Q: A tryptophan sits on a helix of the target, a phosphohydrolase from Chromobacteriaceae, in a site that mixes hydrophobic and charged side chains. What does a nanobody need in order to fit there?

The target sequence: MRSAFVQTASGRYLDVQDPQPDDIDIADIAHHLAHLCRFGGACRQYYSEAEHAVRMAEILPPRLKLAGLLYGAAKAYAGEAVRPGGRPVRAATQADGGGGGALRPAPVGRRQGRAGDGRRRLLATERRDLMPPDNIEWPILTGVQPLAERIWPMTIAQALASFCAVYEQCRAWSSSAQIRLRQPSVR

The starting nanobody: EVQLVESGGGLVKPGGSLRLSCAASGFFFFLYAMAWFRQAPGKEREFVSAINMGGNTDYADSVKGRFTISRDNAKNSLYLQMNSLRAEDTAVYYCARPAAIGNRDLRTGFAYWGQGTLVTVSS

Computed backbone of the complex, before any changes:
């Protein structure tokens, strides 16, 4: 078996082809997403995947907030991996990225449509405020109104702290609500 | 739903002190700048003080050195300690939140308001 591993911010090693739940930690995810540029760095200013996740959680209704925060969590493990005795390789060779499934909230009432509407509005807002101007239609944004307020990006430190705080508060609400999660990594 | 509920207003003599509180609910309090505004009878609502998510503060010149804004993110609460009160501080004081997170301009962009708490400074 030829394993390739991504080292995480906490020093753990996650096998990109067979990730184990014990190797996944929310603090690592927050750290990695805060250091990853959204849109691959095409924004005119630094804008992190962690900030995107925080903004998604904020605009979604309460029962969808945790799902919205964690939808892109697999990206936290999409980087260069190391093979024993070999060259580095691209982790999670795209499409769906590996390793995120243990962090996804358990599906409750599969309300993807409303999460999708919020996601499209945020995408339209991000395009308006952060992406280079262009004349190309994005079909996913047809008929979508962006949010009223302009995005002023957070720093890495703010995005990291905000992601963690939103996660903890959503867990607290889940403890008193009926939303159930697949177990994330213990921290 | 966003809710902001002010308390702590009252009647106080010049030179006295009051502490205003604002209880916030329905949103992630720690992601937002928060502010106090006030409106005296017959006047427009005016900026008093604001605090951003990182704890940086701004004050109107008329209150600087006398008023202190603070927040307690664990309690979802915003505070205004008002010392050395003067008659011209008499107003209804409002807690305010901007429409979006990450607001860099601490004086504008506020969209959600409480009902206000009356402060009267009188001999």

A: Every structure and outcome here comes from computation, and none from laboratory measurement. Numbering runs sequentially along each chain, without an antibody scheme. At the start, the binder's CDR1 loop lies against the target's helices, while CDR3 reaches target Arg55 and a loop carrying Glu149, Trp152 and Met154. Each variant is built on the template, meaning the best design so far.

Q: What happens on changing binder phenylalanine 28 to tyrosine, in CDR1?

A: Predicted binding is far weaker. Phe28 lies among target Glu58, Lys65, Val166, Gln169, Cys170 and the helical tryptophan, Trp173. With tyrosine, the nanobody cannot be placed reliably. The only addition is a hydroxyl, so the pocket may lack the room or the hydrogen-bond partner it needs.

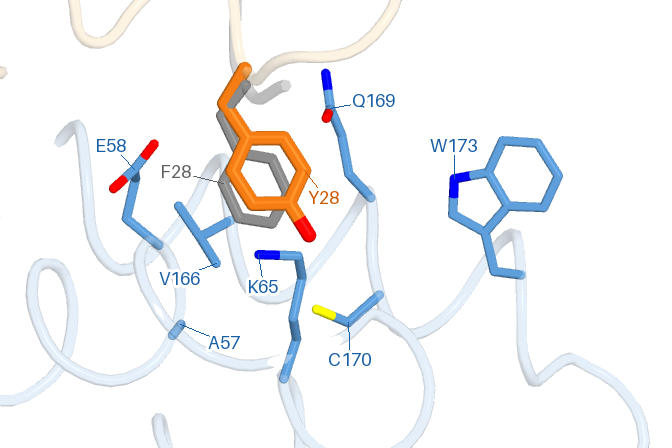
Phenylalanine 28 to tyrosine, with the old side chain in gray, the new one in orange, and target residues including Val166, Cys170 and Trp173 in blue. Dashes in these pictures mark polar contacts in a single prediction; some don't hold up in repeat predictions, and the text doesn't count them.

Q: And phenylalanine 28 to isoleucine?

A: This variant underperforms badly in silico, and its position on the target is uncertain. Isoleucine is still hydrophobic, but its shorter, branched side chain probably cannot cover the surface that the flat ring does.

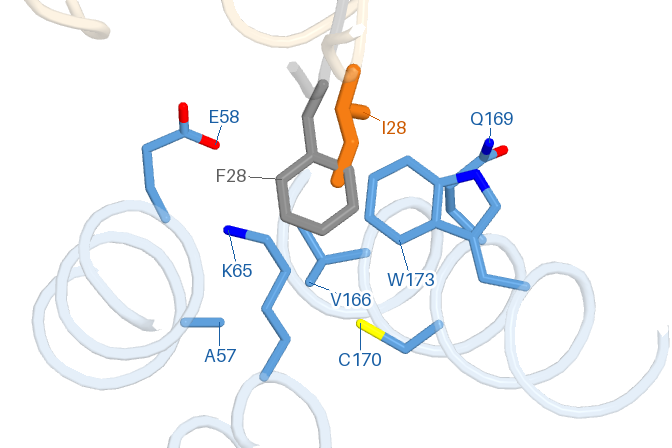
Phenylalanine 28 to isoleucine, among target Glu58, Lys65, Val166 and Trp173.

Q: What about phenylalanine 30 to valine, in the same loop?

A: Predicted binding is improved, and Val30 enters the template. Phe30 rests against target Ala165 and Val166, whereas valine meets only Ala165. Losing a contact does not explain the gain, though a compact side chain may sit more easily against this helix.

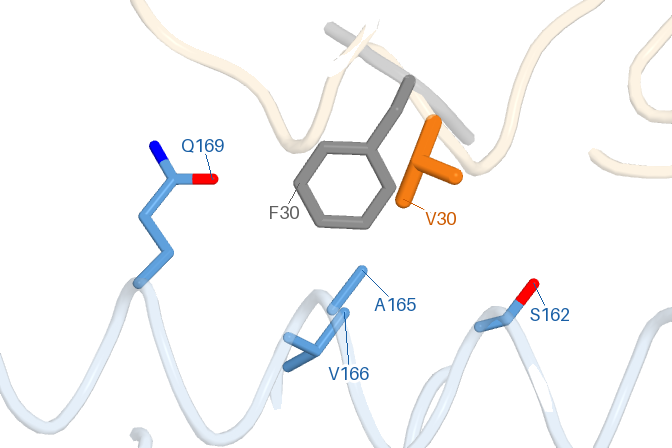
Phenylalanine 30 to valine, beside target Ser162, Ala165, Val166 and Gln169.

Q: How does leucine 31 to tryptophan fare?

A: It is predicted to destabilize the complex severely. In the template, this CDR1 leucine nestles against target Val54, Glu58 and Val166. No dependable arrangement emerges with tryptophan, whose double ring is plausibly too large for the space between those helices.

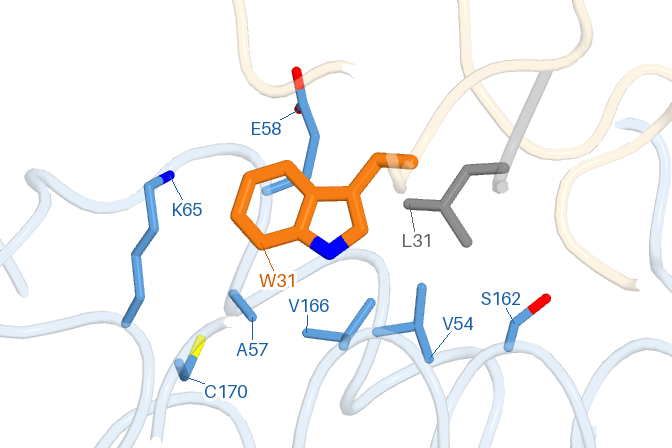
Leucine 31 to tryptophan, with target Val54, Glu58 and Val166.

Q: Suppose a variant combines phenylalanine 28 to histidine, valine 30 to glutamine and asparagine 103 to histidine?

A: It is far inferior by the score. In the template, Phe28 fills its pocket, which also includes target Ala57. Val30 touches target Ala165, and Asn103 in CDR3 hydrogen-bonds to target Gln158. The variant's model is too uncertain to show what survives. Making the CDR1 contacts more polar could be costly, as could disturbing the hydrogen bond, but the effects cannot be separated.

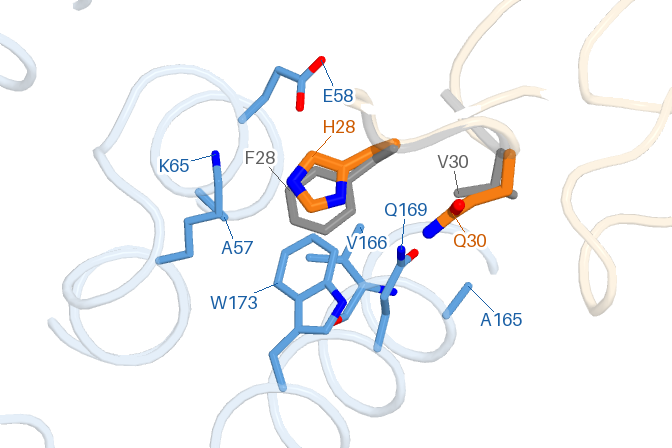
Phenylalanine 28 to histidine and valine 30 to glutamine, overlaid on the template's pose near target Glu58, Ala165 and Trp173.

Q: What does arginine 104 to serine do in CDR3?

A: Predicted binding is essentially unchanged, so the template keeps arginine. Arg104 leans on target Trp152, while serine makes no lasting contact. That suggests that neither the arginine's charge nor its reach contributes much overall.

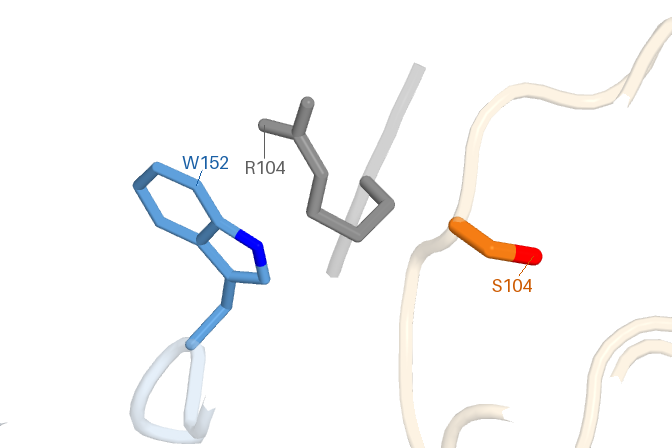
Arginine 104 to serine, next to target Trp152.

Q: And isoleucine 101 to lysine, also in CDR3?

A: Predicted binding is sharply reduced. Ile101 sits against target Arg55 and Glu58. Lysine keeps those contacts, forms salt bridges with target Glu58 and Glu149, and adds a backbone hydrogen bond to Glu149. However, it also brings its positive charge close to Arg55. Repulsion and the cost of stripping water from the lysine may outweigh the new bonds.

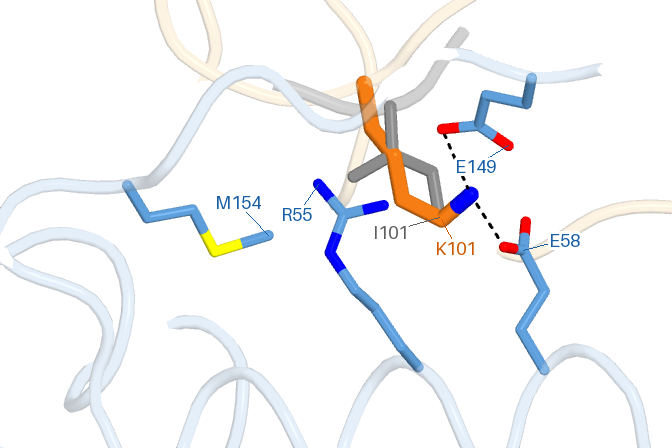
Isoleucine 101 to lysine, among target Arg55, Glu58, Glu149 and Met154.

Q: What comes of phenylalanine 27 to aspartate, glycine 54 to phenylalanine and glycine 102 to alanine together?

A: The combination greatly underperforms the template in silico. The original residues only graze the target: Phe27 in CDR1 at Glu58, Gly54 in CDR2 at Gln158, and Gly102 in CDR3 at Arg55 and Trp152. The variant has no trustworthy placement. Aspartate might repel Glu58, or the replacements for glycine might crowd the interface, but no single substitution can be blamed.

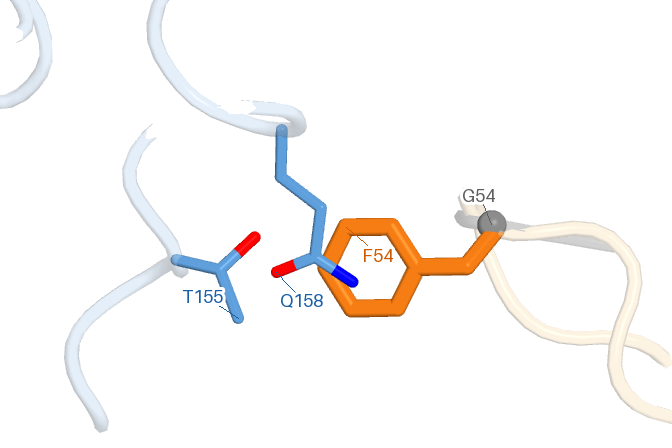
Glycine 54 to phenylalanine, overlaid on the template's pose beside target Thr155 and Gln158.

Q: How about methionine 53 to glutamine, in CDR2?

A: The variant is about level by the score, and methionine stays. Met53 touches target Met154, whereas glutamine finds no consistent partner. This hydrophobic contact therefore seems to matter little.

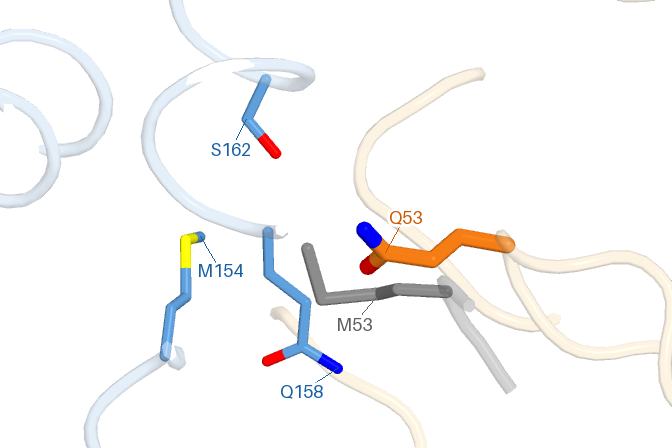
Methionine 53 to glutamine, near target Met154, Gln158 and Ser162.

Q: What is the effect of glycine 102 to asparagine?

A: Predicted binding is stronger, and Asn102 joins Val30 in the template. Where glycine only brushes target Arg55 and Trp152, asparagine hydrogen-bonds to the backbone of target Trp152 and Pro153. Loops often leave backbone groups available for pairing, and the amide probably uses them to anchor CDR3.

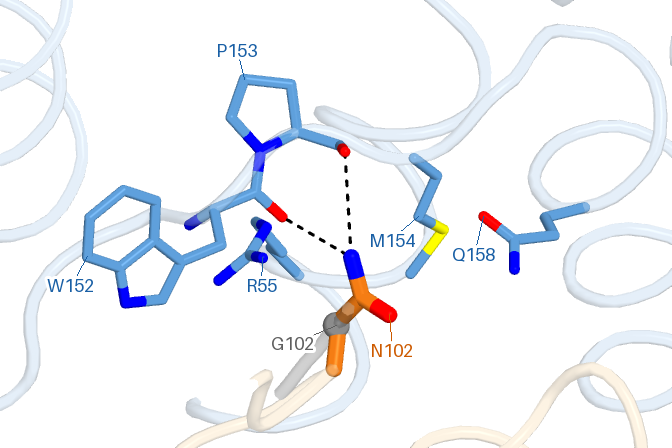
Glycine 102 to asparagine, with target Arg55, Trp152 and Pro153.

Q: And alanine 99 to glycine, earlier in that loop?

A: There is no appreciable change in predicted binding, so the template stands. Ala99 rests on target Glu149, which glycine hardly reaches. The methyl group appears dispensable.

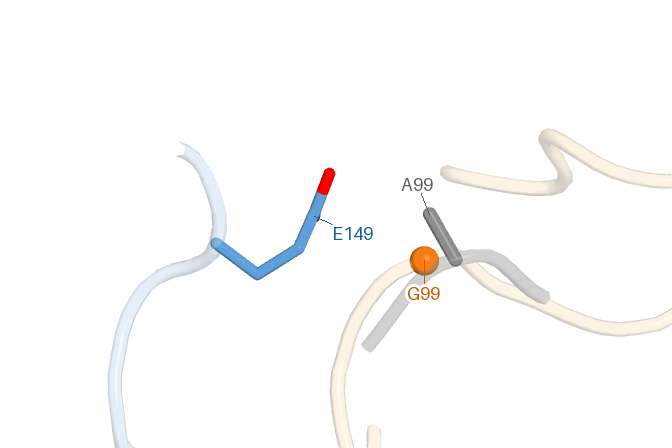
Alanine 99 to glycine, beside target Glu149.

Q: What about phenylalanine 28 to leucine, with glycine 54 to serine and isoleucine 101 to glutamate?

A: Together they are predicted to destabilize the complex greatly. In the template, Phe28 occupies its pocket and makes a backbone hydrogen bond to target Glu58, Gly54 skims target Gln158, and Ile101 meets target Arg55 and Glu58. The variant's contacts cannot be assigned with confidence. Losing the ring and putting a negative charge near Glu58 are both plausible causes, though neither is isolated here.

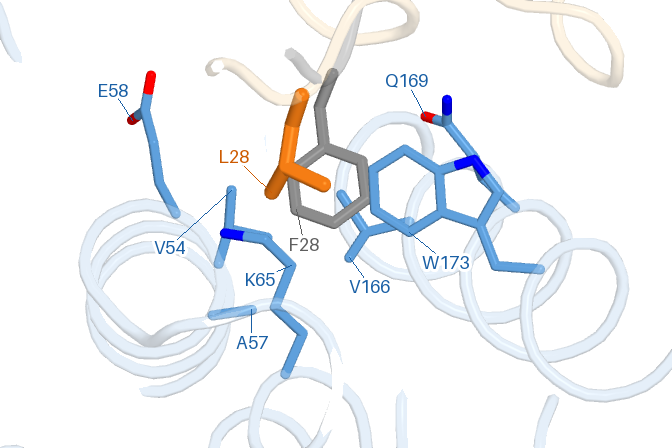
Phenylalanine 28 to leucine, among target Ala57, Glu58, Val166 and Trp173.

Q: How does phenylalanine 28 to glutamate do alone?

A: Predicted binding is much weaker. The ring's packing gives way to a model with no settled position for the nanobody. Although target Lys65 could offer an opposite charge, glutamate would also face target Glu58 and the nonpolar surfaces of Val166 and Trp173, probably a poor setting for a carboxylate.

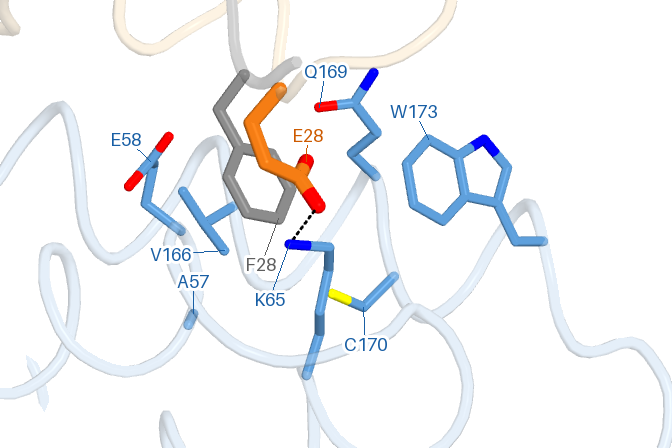
Phenylalanine 28 to glutamate, with target Glu58, Lys65, Val166 and Trp173.

Q: What does phenylalanine 28 to isoleucine give on the template carrying Val30 and Asn102?

A: It is again far inferior by the score, but this time the contacts can be read. Ile28 still meets target Ala57, Glu58, Lys65 and Val166, and keeps the backbone hydrogen bond to Glu58. It loses target Gln169, Cys170 and Trp173. Elsewhere, binder Asn73 gains a backbone hydrogen bond to Gln169, which does not make up the difference. The ring's value likely lies in reaching the Trp173 end of the pocket.

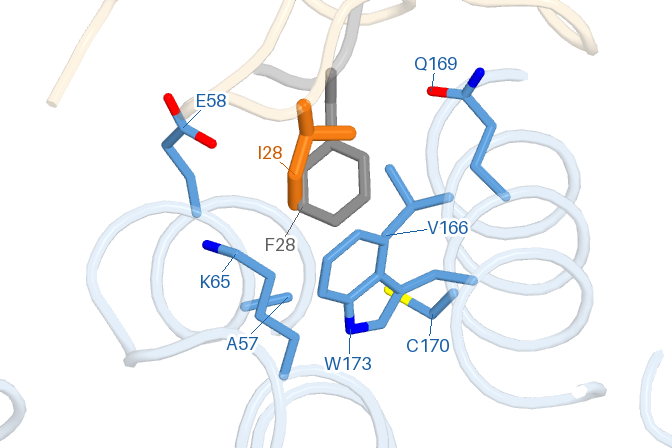
Phenylalanine 28 to isoleucine, with target Ala57, Val166, Gln169, Cys170 and Trp173.

Q: And glycine 54 to aspartate, combined with alanine 99 to glycine and arginine 104 to proline?

A: This variant outperforms the template in silico, and all three substitutions are kept. Asp54 presses against target Gln158 and hydrogen-bonds to it, where glycine made only glancing contact. Gly99 scarcely meets target Glu149, and binder Ala100 loses its contact there too. Pro104 lies against target Trp152, as arginine did.

The new hydrogen bond may help, and proline may stiffen CDR3 while offering its ring to the tryptophan. Alanine 99 to glycine is neutral alone, which points toward the other substitutions, but neither can be credited individually.

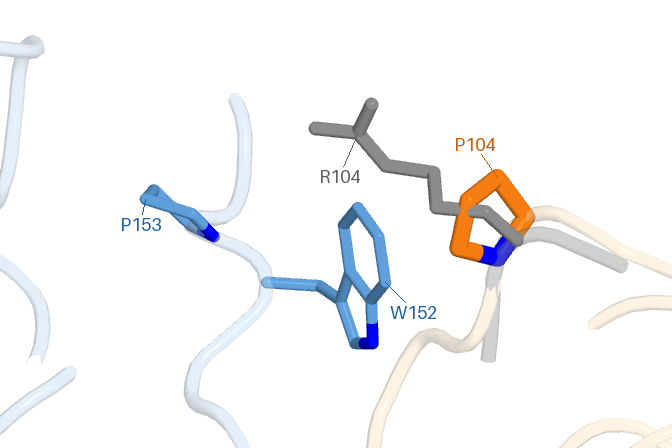
Arginine 104 to proline, beside target Trp152 and Pro153.

Q: Which design is best overall?

A: That last variant, whose predicted binding is far stronger than the starting nanobody's and whose interface is modelled with confidence. It carries Val30, Asp54, Gly99, Asn102 and Pro104.

Its sequence: EVQLVESGGGLVKPGGSLRLSCAASGFFFVLYAMAWFRQAPGKEREFVSAINMDGNTDYADSVKGRFTISRDNAKNSLYLQMNSLRAEDTAVYYCARPGAINNPDLRTGFAYWGQGTLVTVSS

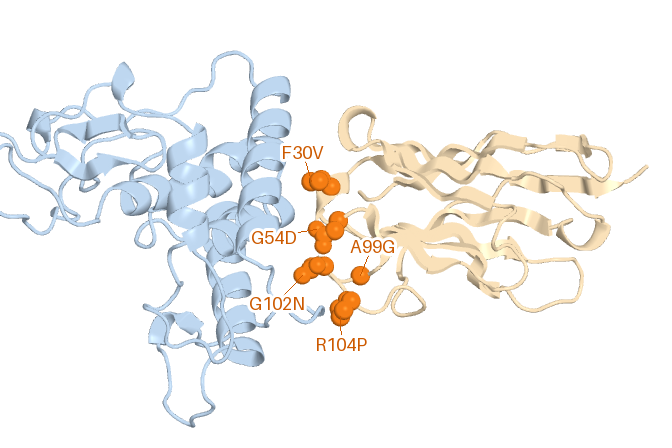
The whole final complex, with the target in pale blue, the binder in pale orange and the side chains that differ from the start as orange spheres.

Q: So what does this target want from a binder?

A: Above all, the predictions favor phenylalanine at binder position 28, spanning the pocket from target Ala57 and Glu58 to Trp173. Around it, they favor a compact valine at 30, leucine over tryptophan at 31, and isoleucine over lysine at 101. Binder Tyr32 hydrogen-bonds to target Glu58 in both the starting and final designs, though no variant tests it.

Beyond that core, they favor asparagine at 102 to pair with the target's loop backbone. Aspartate at 54, facing target Gln158, and proline at 104, against target Trp152, are supported as part of a combination. Binder positions 53, 99 and 104 each tolerate a substitution that gives up contact.

The predictions argue against replacing Phe28, even with tyrosine, against a bulky ring at 31, and against a positive charge at 101 beside target Arg55, even when it brings salt bridges.